User: I have an antibody Fv designed against the molybdopterin synthase sulfur carrier subunit from Gammaproteobacteria.

Target: MTVAAVQVNVLFFASIREAVGVDRIQVAIKGEHNDIAAVIDKLCQQNPCWAVVIKSRKVLAALNQEMAHFDSTVSDGDEIALFPPVTGG

Starting design: VH: EVQLLESGGGLVQPGGSLRLSCAASGFISSGADMSWVRQAPGKGLEWVSAIDGGDGTTYYADSVKGRFTISRDNSKNTLYLQMNSLRAEDTAVYYCAKVIWSGAILYFWGQGTLVTVSS VL: DIVMTQSPDSLAVSLGERATINCKSSQSLTDDDDEPDDLAWYQQKPGQPPKLLIYWTTYRSSGVPDRFSGSGSGTDFTLTISSLQAEDVAVYYCQQDLQVPVTFGQGTKVEIK

Here is the predicted structure of the unmutated complex.
């Protein structure tokens, strides 16, 4: 049995999208334990300019349109949305 | 899953040196912001040092500046704290922690390693 | 340095009742009016490392039950446990991450009455 590669779609919203300059990217990871933190670490490793921009902001994640935590496990084909915290006004 | 395991603690005399290690797994430690936090017996938490995952900039509490050095070996996925000129007030459990993104939100913690500085 | 002061130092609460812990910072933790304030809460049970409960004032960390909530802004912050459970016996710390050096409150011990 081959080691399964996990491919996820990362979507950028609001000020995150403006800062990175694209609205999405596909990320492939191979590992024993794949969570949102690992996907984002890989993303930042591959895109150092984005890493600087993303690290300067407060960022929340959703997994398949539901709020998630950075230690939430991801599966092949999953969709991760990255967006800034909403301030009440 | 993210796991952090500290080692290298022990009993040391004042003025001595000790190197703590934090073995990391479940994430790529190059690029991660990491910190050391200590807790003296029966006391509260004290931030000690941090290293920026991006540019490697290091930060230190005033109480340890010039005596402690934080560093990282990416080939071993390991964070270090070199502690020199140790004092009795450095006696504490030392925790390694991974920061979520930037800032000092200490999301993942190791189990800690005890350093005792006593004559 | 930003000094974080918690009150009370210790608190005894009956099972199922509300526990309230206050944290005050010596200066405002607001960096940007469009972002949450840089305040976190940690729980530390005897013999264990600290565990992140709340970050950015109100956001619960993974696995943290709904009975834990954070509120406040600027210099005044509150951790609330709406219905205390036996497993909530711990010491609780607030922490600012607005600037270096990172600082923690002195801790609040919560016990069952």
């Amino acid at each position: 049995m081959t080691v399964a590669a996990v491919q996820v779609n990362v979507l950028f919203f609001a000020s995150i999208r403006e800062a990175v300059g694209v609205d999405r990217i596909q990320v492939a990871i191979k590992g024993e334990h794949n969570d949102i933190a690992a996907v984002i670490d890989k993303l930042c490793q591959q895109n150092p300019c984005w890493a600087v921009v993303i690290k300067s902001r407060k960022v929340l994640a959703a997994l398949n349109q539901e709020m998630a935590h950075f230690d939430s496990t991801v599966s092949d084909g999953d969709e991760i949305a990255l967006f800034p915290p909403v301030t009440g006004g | 899953e993210v796991q952090l395991l500290e080692s290298g603690g022990g009993l040391v005399q004042p003025g001595g040196s000790l190197r703590l290690s934090c073995a990391a797994s479940g994430f790529i430690s190059s690029g991660a912001d990491m910190s050391w936090v200590r807790q003296a017996p029966g006391k509260g938490l004290e931030w000690v040092s941090a290293i920026d995952g991006g540019d490697g900039t290091t930060y230190y509490a005033d109480s340890v500046k010039g005596r402690f050095t934080i560093s990282r070996d990416n080939s071993k996925n390991t964070l270090y704290l070199q502690m020199n000129s140790l004092r009795a007030e450095d006696t504490a459990v030392y925790y390694c922690a991974k920061v979520i993104w930037s800032g000092a939100i200490l999301y993942f913690w190791g189990q800690g390693t005890l350093v005792t500085v006593s004559s | 340095d930003i000094v974080m002061t918690q009150s009370p130092d210790s608190l005894a609460v009956s099972l199922g009742e509300r526990a309230t812990i206050n944290c005050k910072s010596s200066q405002s933790l607001t960096d940007d009016d469009d972002e949450p304030d840089d305040l976190a809460w940690y729980q530390q049970k005897p013999g264990q490392p600290p565990k992140l409960l709340i970050y950015w004032t109100t956001y619960r960390s993974s696995g943290v039950p709904d009975r834990f909530s954070g509120s406040g802004s600027g210099t005044d912050f509150t951790l609330t446990i709406s219905s205390l459970q036996a497993e909530d016996v711990a010491v609780y710390y607030c922490q600012q991450d607005l600037q270096v050096p990172v600082t923690f409150g002195q801790g609040t011990k919560v016990e069952i009455k």

How does it sit?

Expert: Every structure and binding outcome here is computed, not measured. Numbering is sequential along each chain; H: and L: mark the binder's heavy and light chains, and unprefixed residues are the target's.

CDR-H3 lays H:W101 against I40, C44, I54 and F70, with H:I100 also on F70. H:D33 and H:D52 form salt bridges with K55, while L:E35 and L:D38 do the same with K58. In CDR-L2, L:W56 and L:Y59 cover L60 and P85.

User: In the first round, how does H:S29N affect the predicted favourability of binding?

Expert: It is essentially unaffected. Neither serine nor asparagine makes a steady target contact from this CDR-H1 position, so the starting design remains the incumbent.

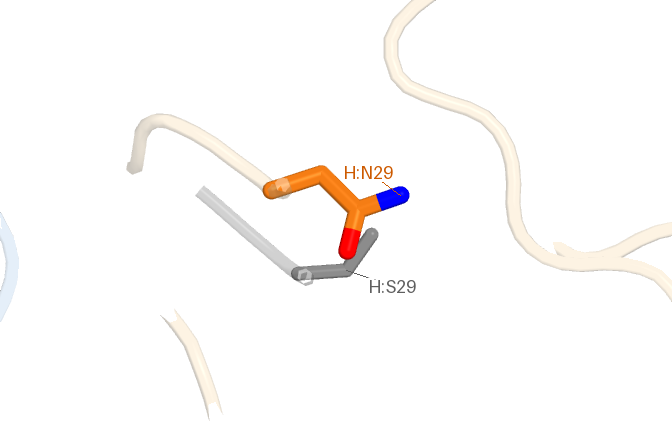
H:S29N, with no target residue near enough to draw; close-ups show old side chains in gray, new ones in orange and target residues in blue. Throughout, dashed lines are the polar contacts of just the one model drawn; a bond that most other predictions lack is treated as absent in the text.

User: Does H:I100L+H:W101F+H:S102T leave predicted affinity intact?

Expert: Predicted affinity actually increases, making this the incumbent. Within CDR-H3, H:L100 still rests on F70, and H:T102 keeps the serine's packing and hydrogen bond to the K55 backbone. H:F101 retains I40, I54 and F70 but trades C44 for V59, and H:Y107 gains A37. The smaller ring may fit this hydrophobic patch better, though the mutations share the credit.

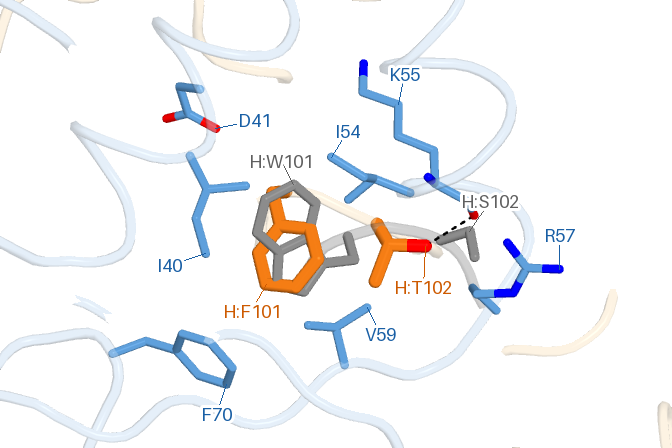
H:W101F and H:S102T beside target residues I40, I54, K55, V59 and F70.

User: A basic question: what does H:G54S+H:F108Y do to affinity?

Expert: Raises it, by prediction, and both mutations carry forward. Each adds a hydroxyl. In CDR-H2, H:S54 hydrogen-bonds to K55, which the glycine only grazed. In CDR-H3, H:Y108 hydrogen-bonds to D35, whereas the phenylalanine lay against D71. H:Y107 also moves from A37 to F70. Giving these charged target groups polar partners plausibly helps, but neither mutation is tested alone.

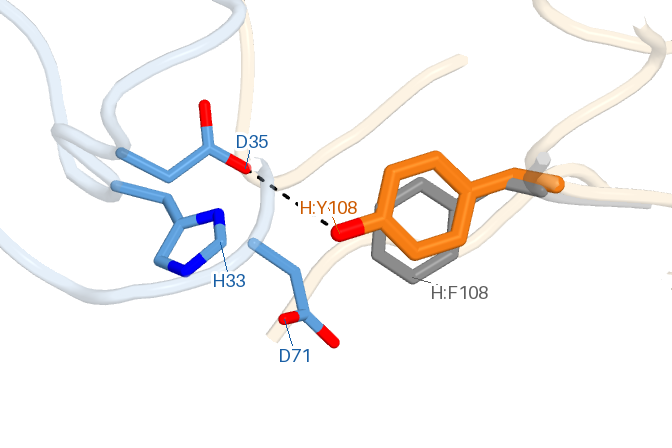
H:F108Y with target residues H33, D35 and D71.

User: What's the verdict on H:F101D+H:Y108D+L:R60E?

Expert: Very unfavourable, with much weaker predicted binding. H:D101 abandons the hydrophobic patch, touching K55 and bringing its negative charge close to D41. H:D108 loses the bond to D35, and H:Y107 comes off F70. In CDR-L2, L:E60 only brushes the target's H69, as the arginine did. Lost packing and charge repulsion are the likely costs. The incumbent stays.

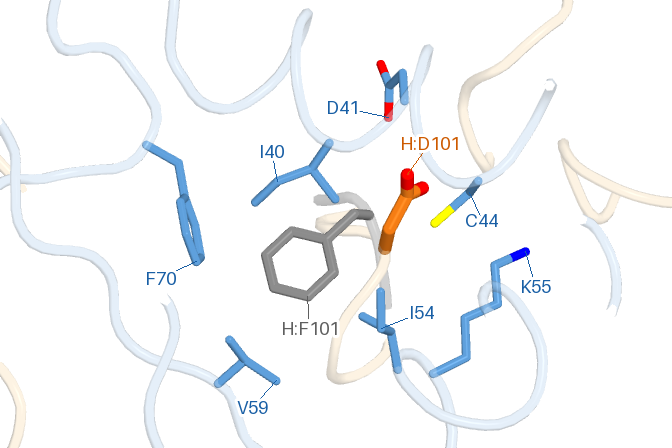
H:F101D among target residues I40, D41, I54, K55, V59 and F70.

User: What does H:T102G+H:Y107E do to the binder's affinity?

Expert: Lowers it sharply in the prediction, so both are dropped. In the incumbent, H:T102 holds K55 and H:Y107 lies against F70 and D71. The mutant cannot be placed reliably, so its contacts are unknown. Glycine may loosen CDR-H3 and glutamate may be repelled by D71, but both ideas are conjecture.

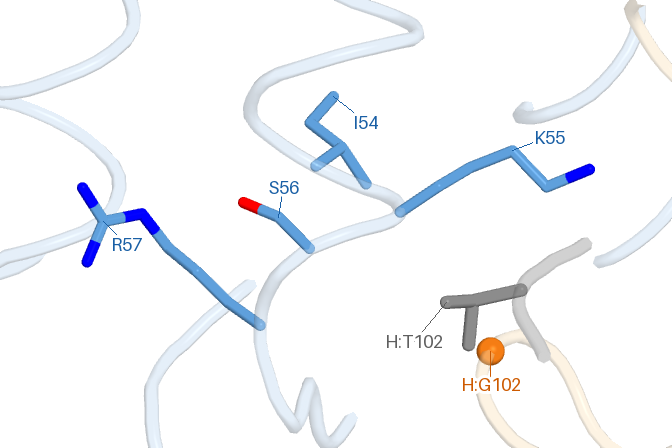
H:T102G near target residues I54, K55, S56 and R57.

User: How is the thermodynamic favourability of binding affected by H:A32R+H:F101G?

Expert: It is predicted to fall a long way, and the incumbent stands. In CDR-H1, alanine hardly reached D41, while H:R32 forms a salt bridge with it and touches A37. However, H:K98 loses its own bridge to D41. H:G101 leaves the hydrophobic patch nearly bare, H:Y107 loses F70, and H:T102 shifts its hydrogen bonding from the backbone of K55 to that of R57 and V59. Exchanging partners for D41 apparently cannot make up for the missing ring.

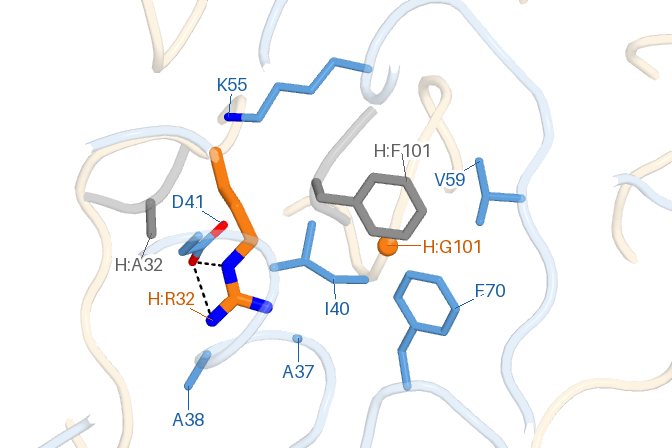
H:A32R and H:F101G with target residues A37, I40, D41, V59 and F70.

User: Does affinity survive H:F101I+H:Y107E?

Expert: No, predicted affinity drops steeply, and neither is kept. H:I101 holds I40 and F70 and adds A37, but misses I54 and V59. H:E107 has no steady contact where tyrosine covered F70 and D71. The links from H:K98 to D41, H:Y108 to D35 and L:E35 to the K58 backbone also go, although L:W56 gains P85. Both aromatic rings may matter, but this round cannot separate them.

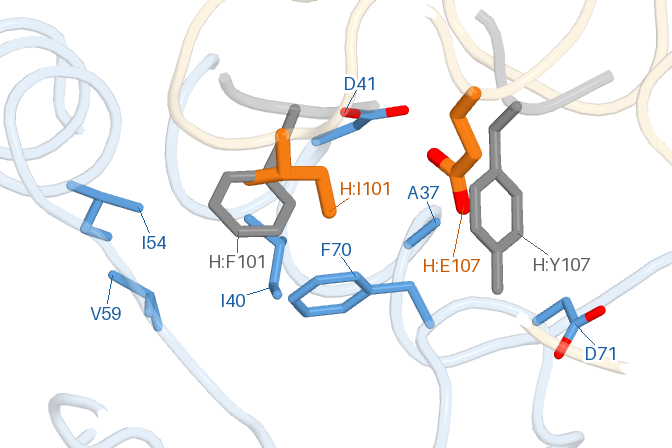
H:F101I and H:Y107E with target residues A37, I40, I54, V59, F70 and D71.

User: And what does L:D31E do to affinity for the target?

Expert: Leaves it about the same, as modelled. The aspartate in CDR-L1 has no steady contact, and the longer glutamate only skims K58. The charge is conserved and no firm interaction appears, so the incumbent is unchanged.

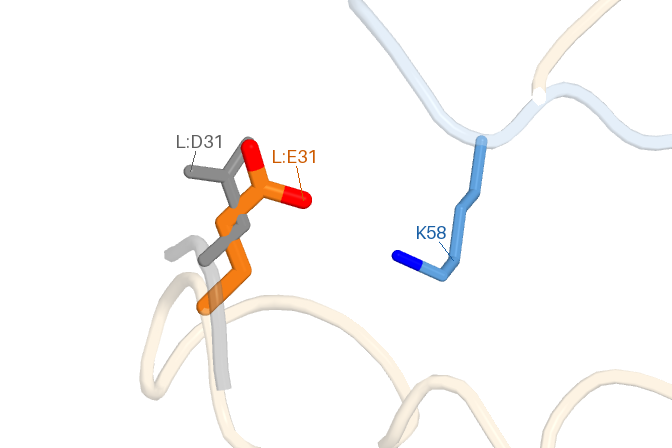
L:D31E near target residue K58.

User: What's the verdict on H:S29N, this time on the current incumbent?

Expert: Favourable: predicted binding improves, and this becomes the incumbent. Where serine had no steady contact, H:N29 hydrogen-bonds to the backbone of A38 and lies against K42. Nearby H:F27 settles onto the target's H33, N34 and D35, while L:W56 loses L60.

The same mutation was neutral in the first round. The intervening heavy-chain changes may have brought CDR-H1 within reach of this helix, so a mutation's value can depend on its background.

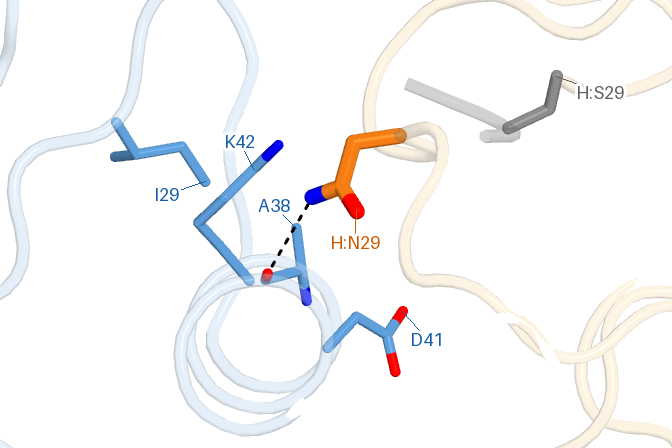
H:S29N with target residues A38, D41 and K42.

User: What does L:D34T+L:P36Q do to the binder's affinity?

Expert: Lowers it in the prediction, so the incumbent holds. In CDR-L1, L:T34 gives up a backbone hydrogen bond to T87 for contacts with R57 and K58. L:Q36 still touches K58 but loses the proline's backbone bond to it and its packing on P85 and T87. L:E35 loosens its hold on K58, and H:Y107 loses its bond to the F70 backbone. Proline's rigidity may help shape this loop for the target.

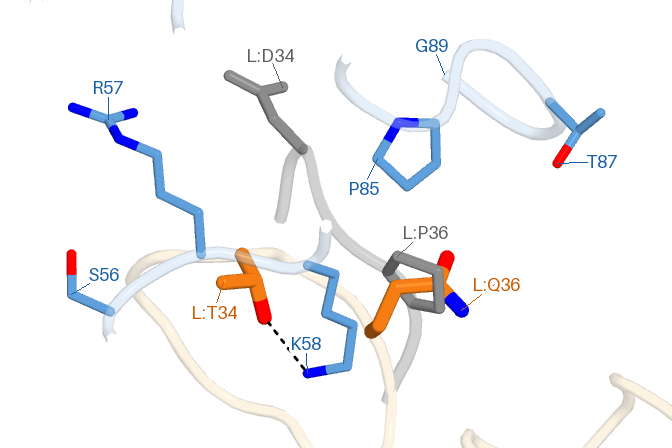
L:D34T and L:P36Q with target residues R57, K58, P85 and T87.

User: How does L:P36D+L:D38A affect the favourability of binding?

Expert: It goes down in the model, and the pair is discarded. L:D36 keeps the backbone bond to K58 but none of the proline's packing, and L:A38 cannot form the salt bridge to K58. The bonds from L:D34 to T87 and from L:E35 to the K58 backbone disappear, as does the H:N29 contact with K42. An acid at L:36 does not seem to replace the proline and its acidic neighbour.

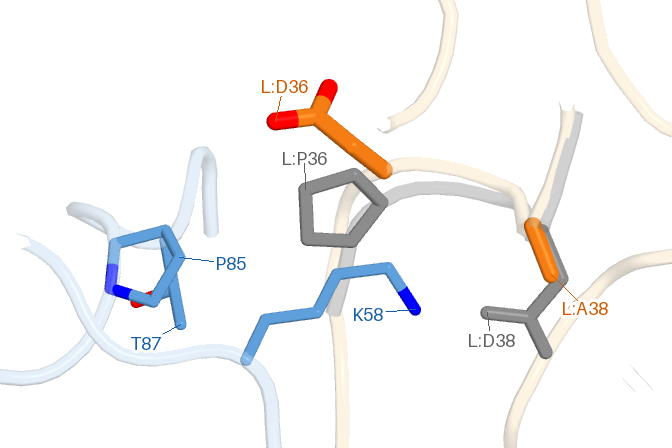
L:P36D and L:D38A with target residues K58, P85 and T87.

User: Does H:S30D+H:D33H+H:Y108L leave affinity intact?

Expert: No, predicted affinity falls heavily, and the incumbent remains. H:D30 keeps the serine's hydrogen bond to Q45 and adds a salt bridge with K42. But the histidine at H:33 loses the bridge to K55, and H:L108 loses D35, which H:Y107 picks up. H:F27 slides from the target's H33, N34 and D35 to K30 and G31. These disruptions seem to outweigh the new charge pair.

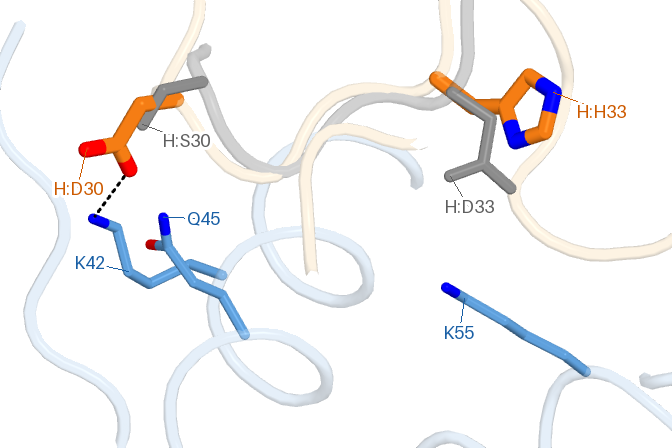
H:S30D and H:D33H with target residues K42, Q45 and K55.

User: In simple terms, what does H:N29G+H:S54E do to affinity?

Expert: Reduces it greatly, according to the prediction, so neither carries forward. H:G29 loses A38 and K42, H:F27 leaves D35, and H:T102 loses its bond to the R57 backbone. H:E54 replaces the serine's hydrogen bond to K55 with a salt bridge and touches C44, which looks attractive in isolation. Losing the asparagine probably hurts, and glutamate may crowd the acids already around K55, but their shares are unknown.

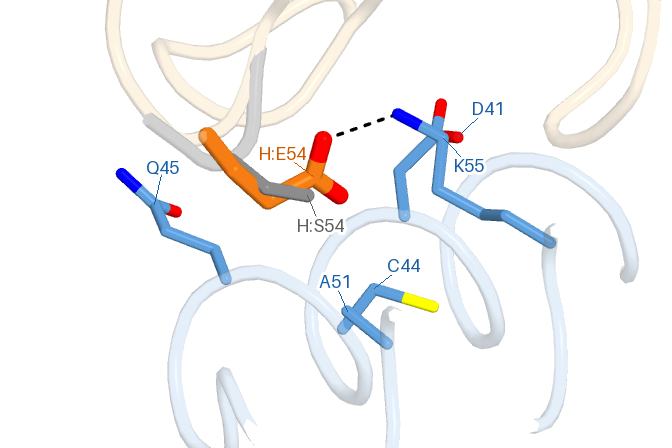
H:S54E with target residues C44, Q45 and K55.

User: What's the verdict on H:N29S+H:S54G+H:F101W?

Expert: Strongly unfavourable, with far weaker predicted binding, and the incumbent is retained. Each mutation restores a starting residue. H:S29 only brushes D41 and K42, H:G54 loses the hydrogen bond to K55, and H:W101 keeps I40, V59 and F70 but misses I54. H:F27 gains A38 while losing the target's H33 and D35. This supports the earlier substitutions as a group.

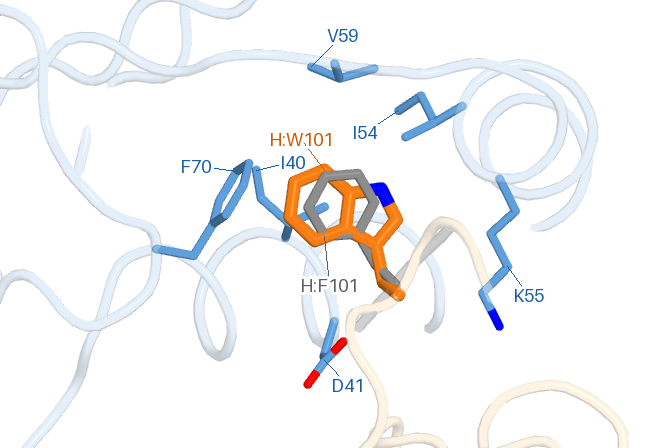
H:F101W among target residues I40, I54, V59 and F70.

User: What does L:D34L+L:E35H+L:Y59V do to affinity for the target?

Expert: Lowers it greatly, as computed, so the incumbent stays. L:L34 preserves the bond to T87, which uses the binder's backbone. L:H35, however, loses the glutamate's salt bridge, hydrogen bond and packing with K58, and the shorter L:V59 scarcely reaches L60. Removing acids near K58 and uncovering L60 could both contribute.

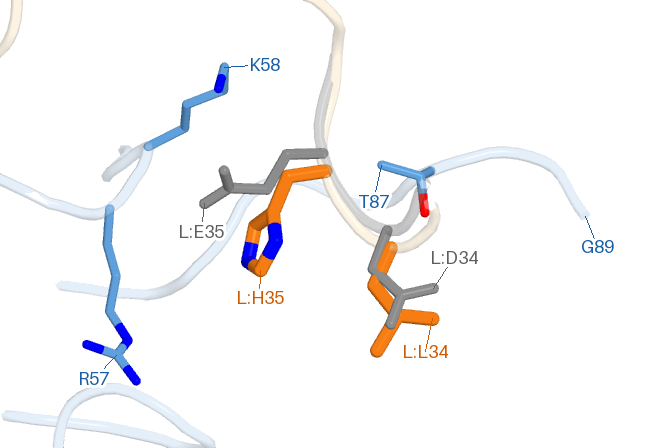
L:D34L and L:E35H with target residues R57, K58 and T87.

User: Which design comes out best overall, and what does this target want?

Expert: The best is the ninth round's incumbent, carrying H:S29N+H:G54S+H:I100L+H:W101F+H:S102T+H:F108Y with the light chain unchanged. Its interface is modelled with confidence, and it is predicted to bind far better than the start.

Final design: VH: EVQLLESGGGLVQPGGSLRLSCAASGFINSGADMSWVRQAPGKGLEWVSAIDGSDGTTYYADSVKGRFTISRDNSKNTLYLQMNSLRAEDTAVYYCAKVLFTGAILYYWGQGTLVTVSS VL: DIVMTQSPDSLAVSLGERATINCKSSQSLTDDDDEPDDLAWYQQKPGQPPKLLIYWTTYRSSGVPDRFSGSGSGTDFTLTISSLQAEDVAVYYCQQDLQVPVTFGQGTKVEIK

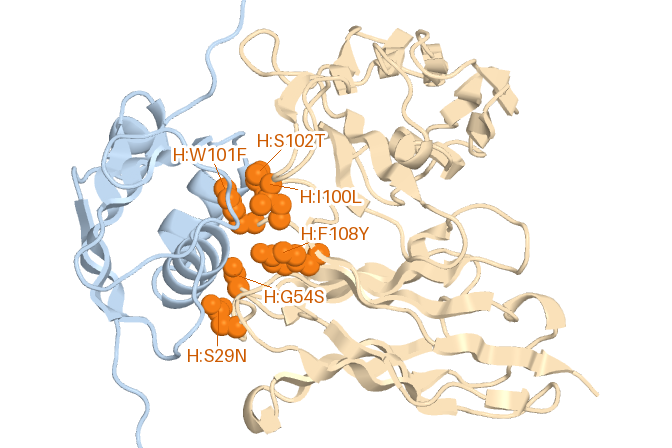
The whole final complex, with the target pale blue, the binder pale orange and side chains that differ from the start as orange spheres.

The predictions favour a hydrophobic centre: phenylalanine at H:101 against I40, I54, V59 and F70, with H:L100 and H:Y107 also on F70. Around it, they favour complementary charges, with H:D33 and H:D52 for K55, L:E35 and L:D38 for K58, and H:K98 for D41.

Neutral polar side chains supply hydrogen bonds: H:N29 to the A38 backbone, H:S54 to K55, H:T102 to the K55 and R57 backbone, and H:Y108 to D35. At the edges, the favoured design keeps H:F27 on the target's H33 to D35 loop, proline at L:36 against P85 and T87, and tyrosine at L:59 on L60.

The predictions argue against acids at H:101, H:107 or H:108, near the target's own aspartates, against stripping the central aromatic rings, and against removing the lysines' acidic partners. Most of that evidence comes from combined mutations, but it repeatedly suggests that a new salt bridge does not pay for lost packing and hydrogen bonds.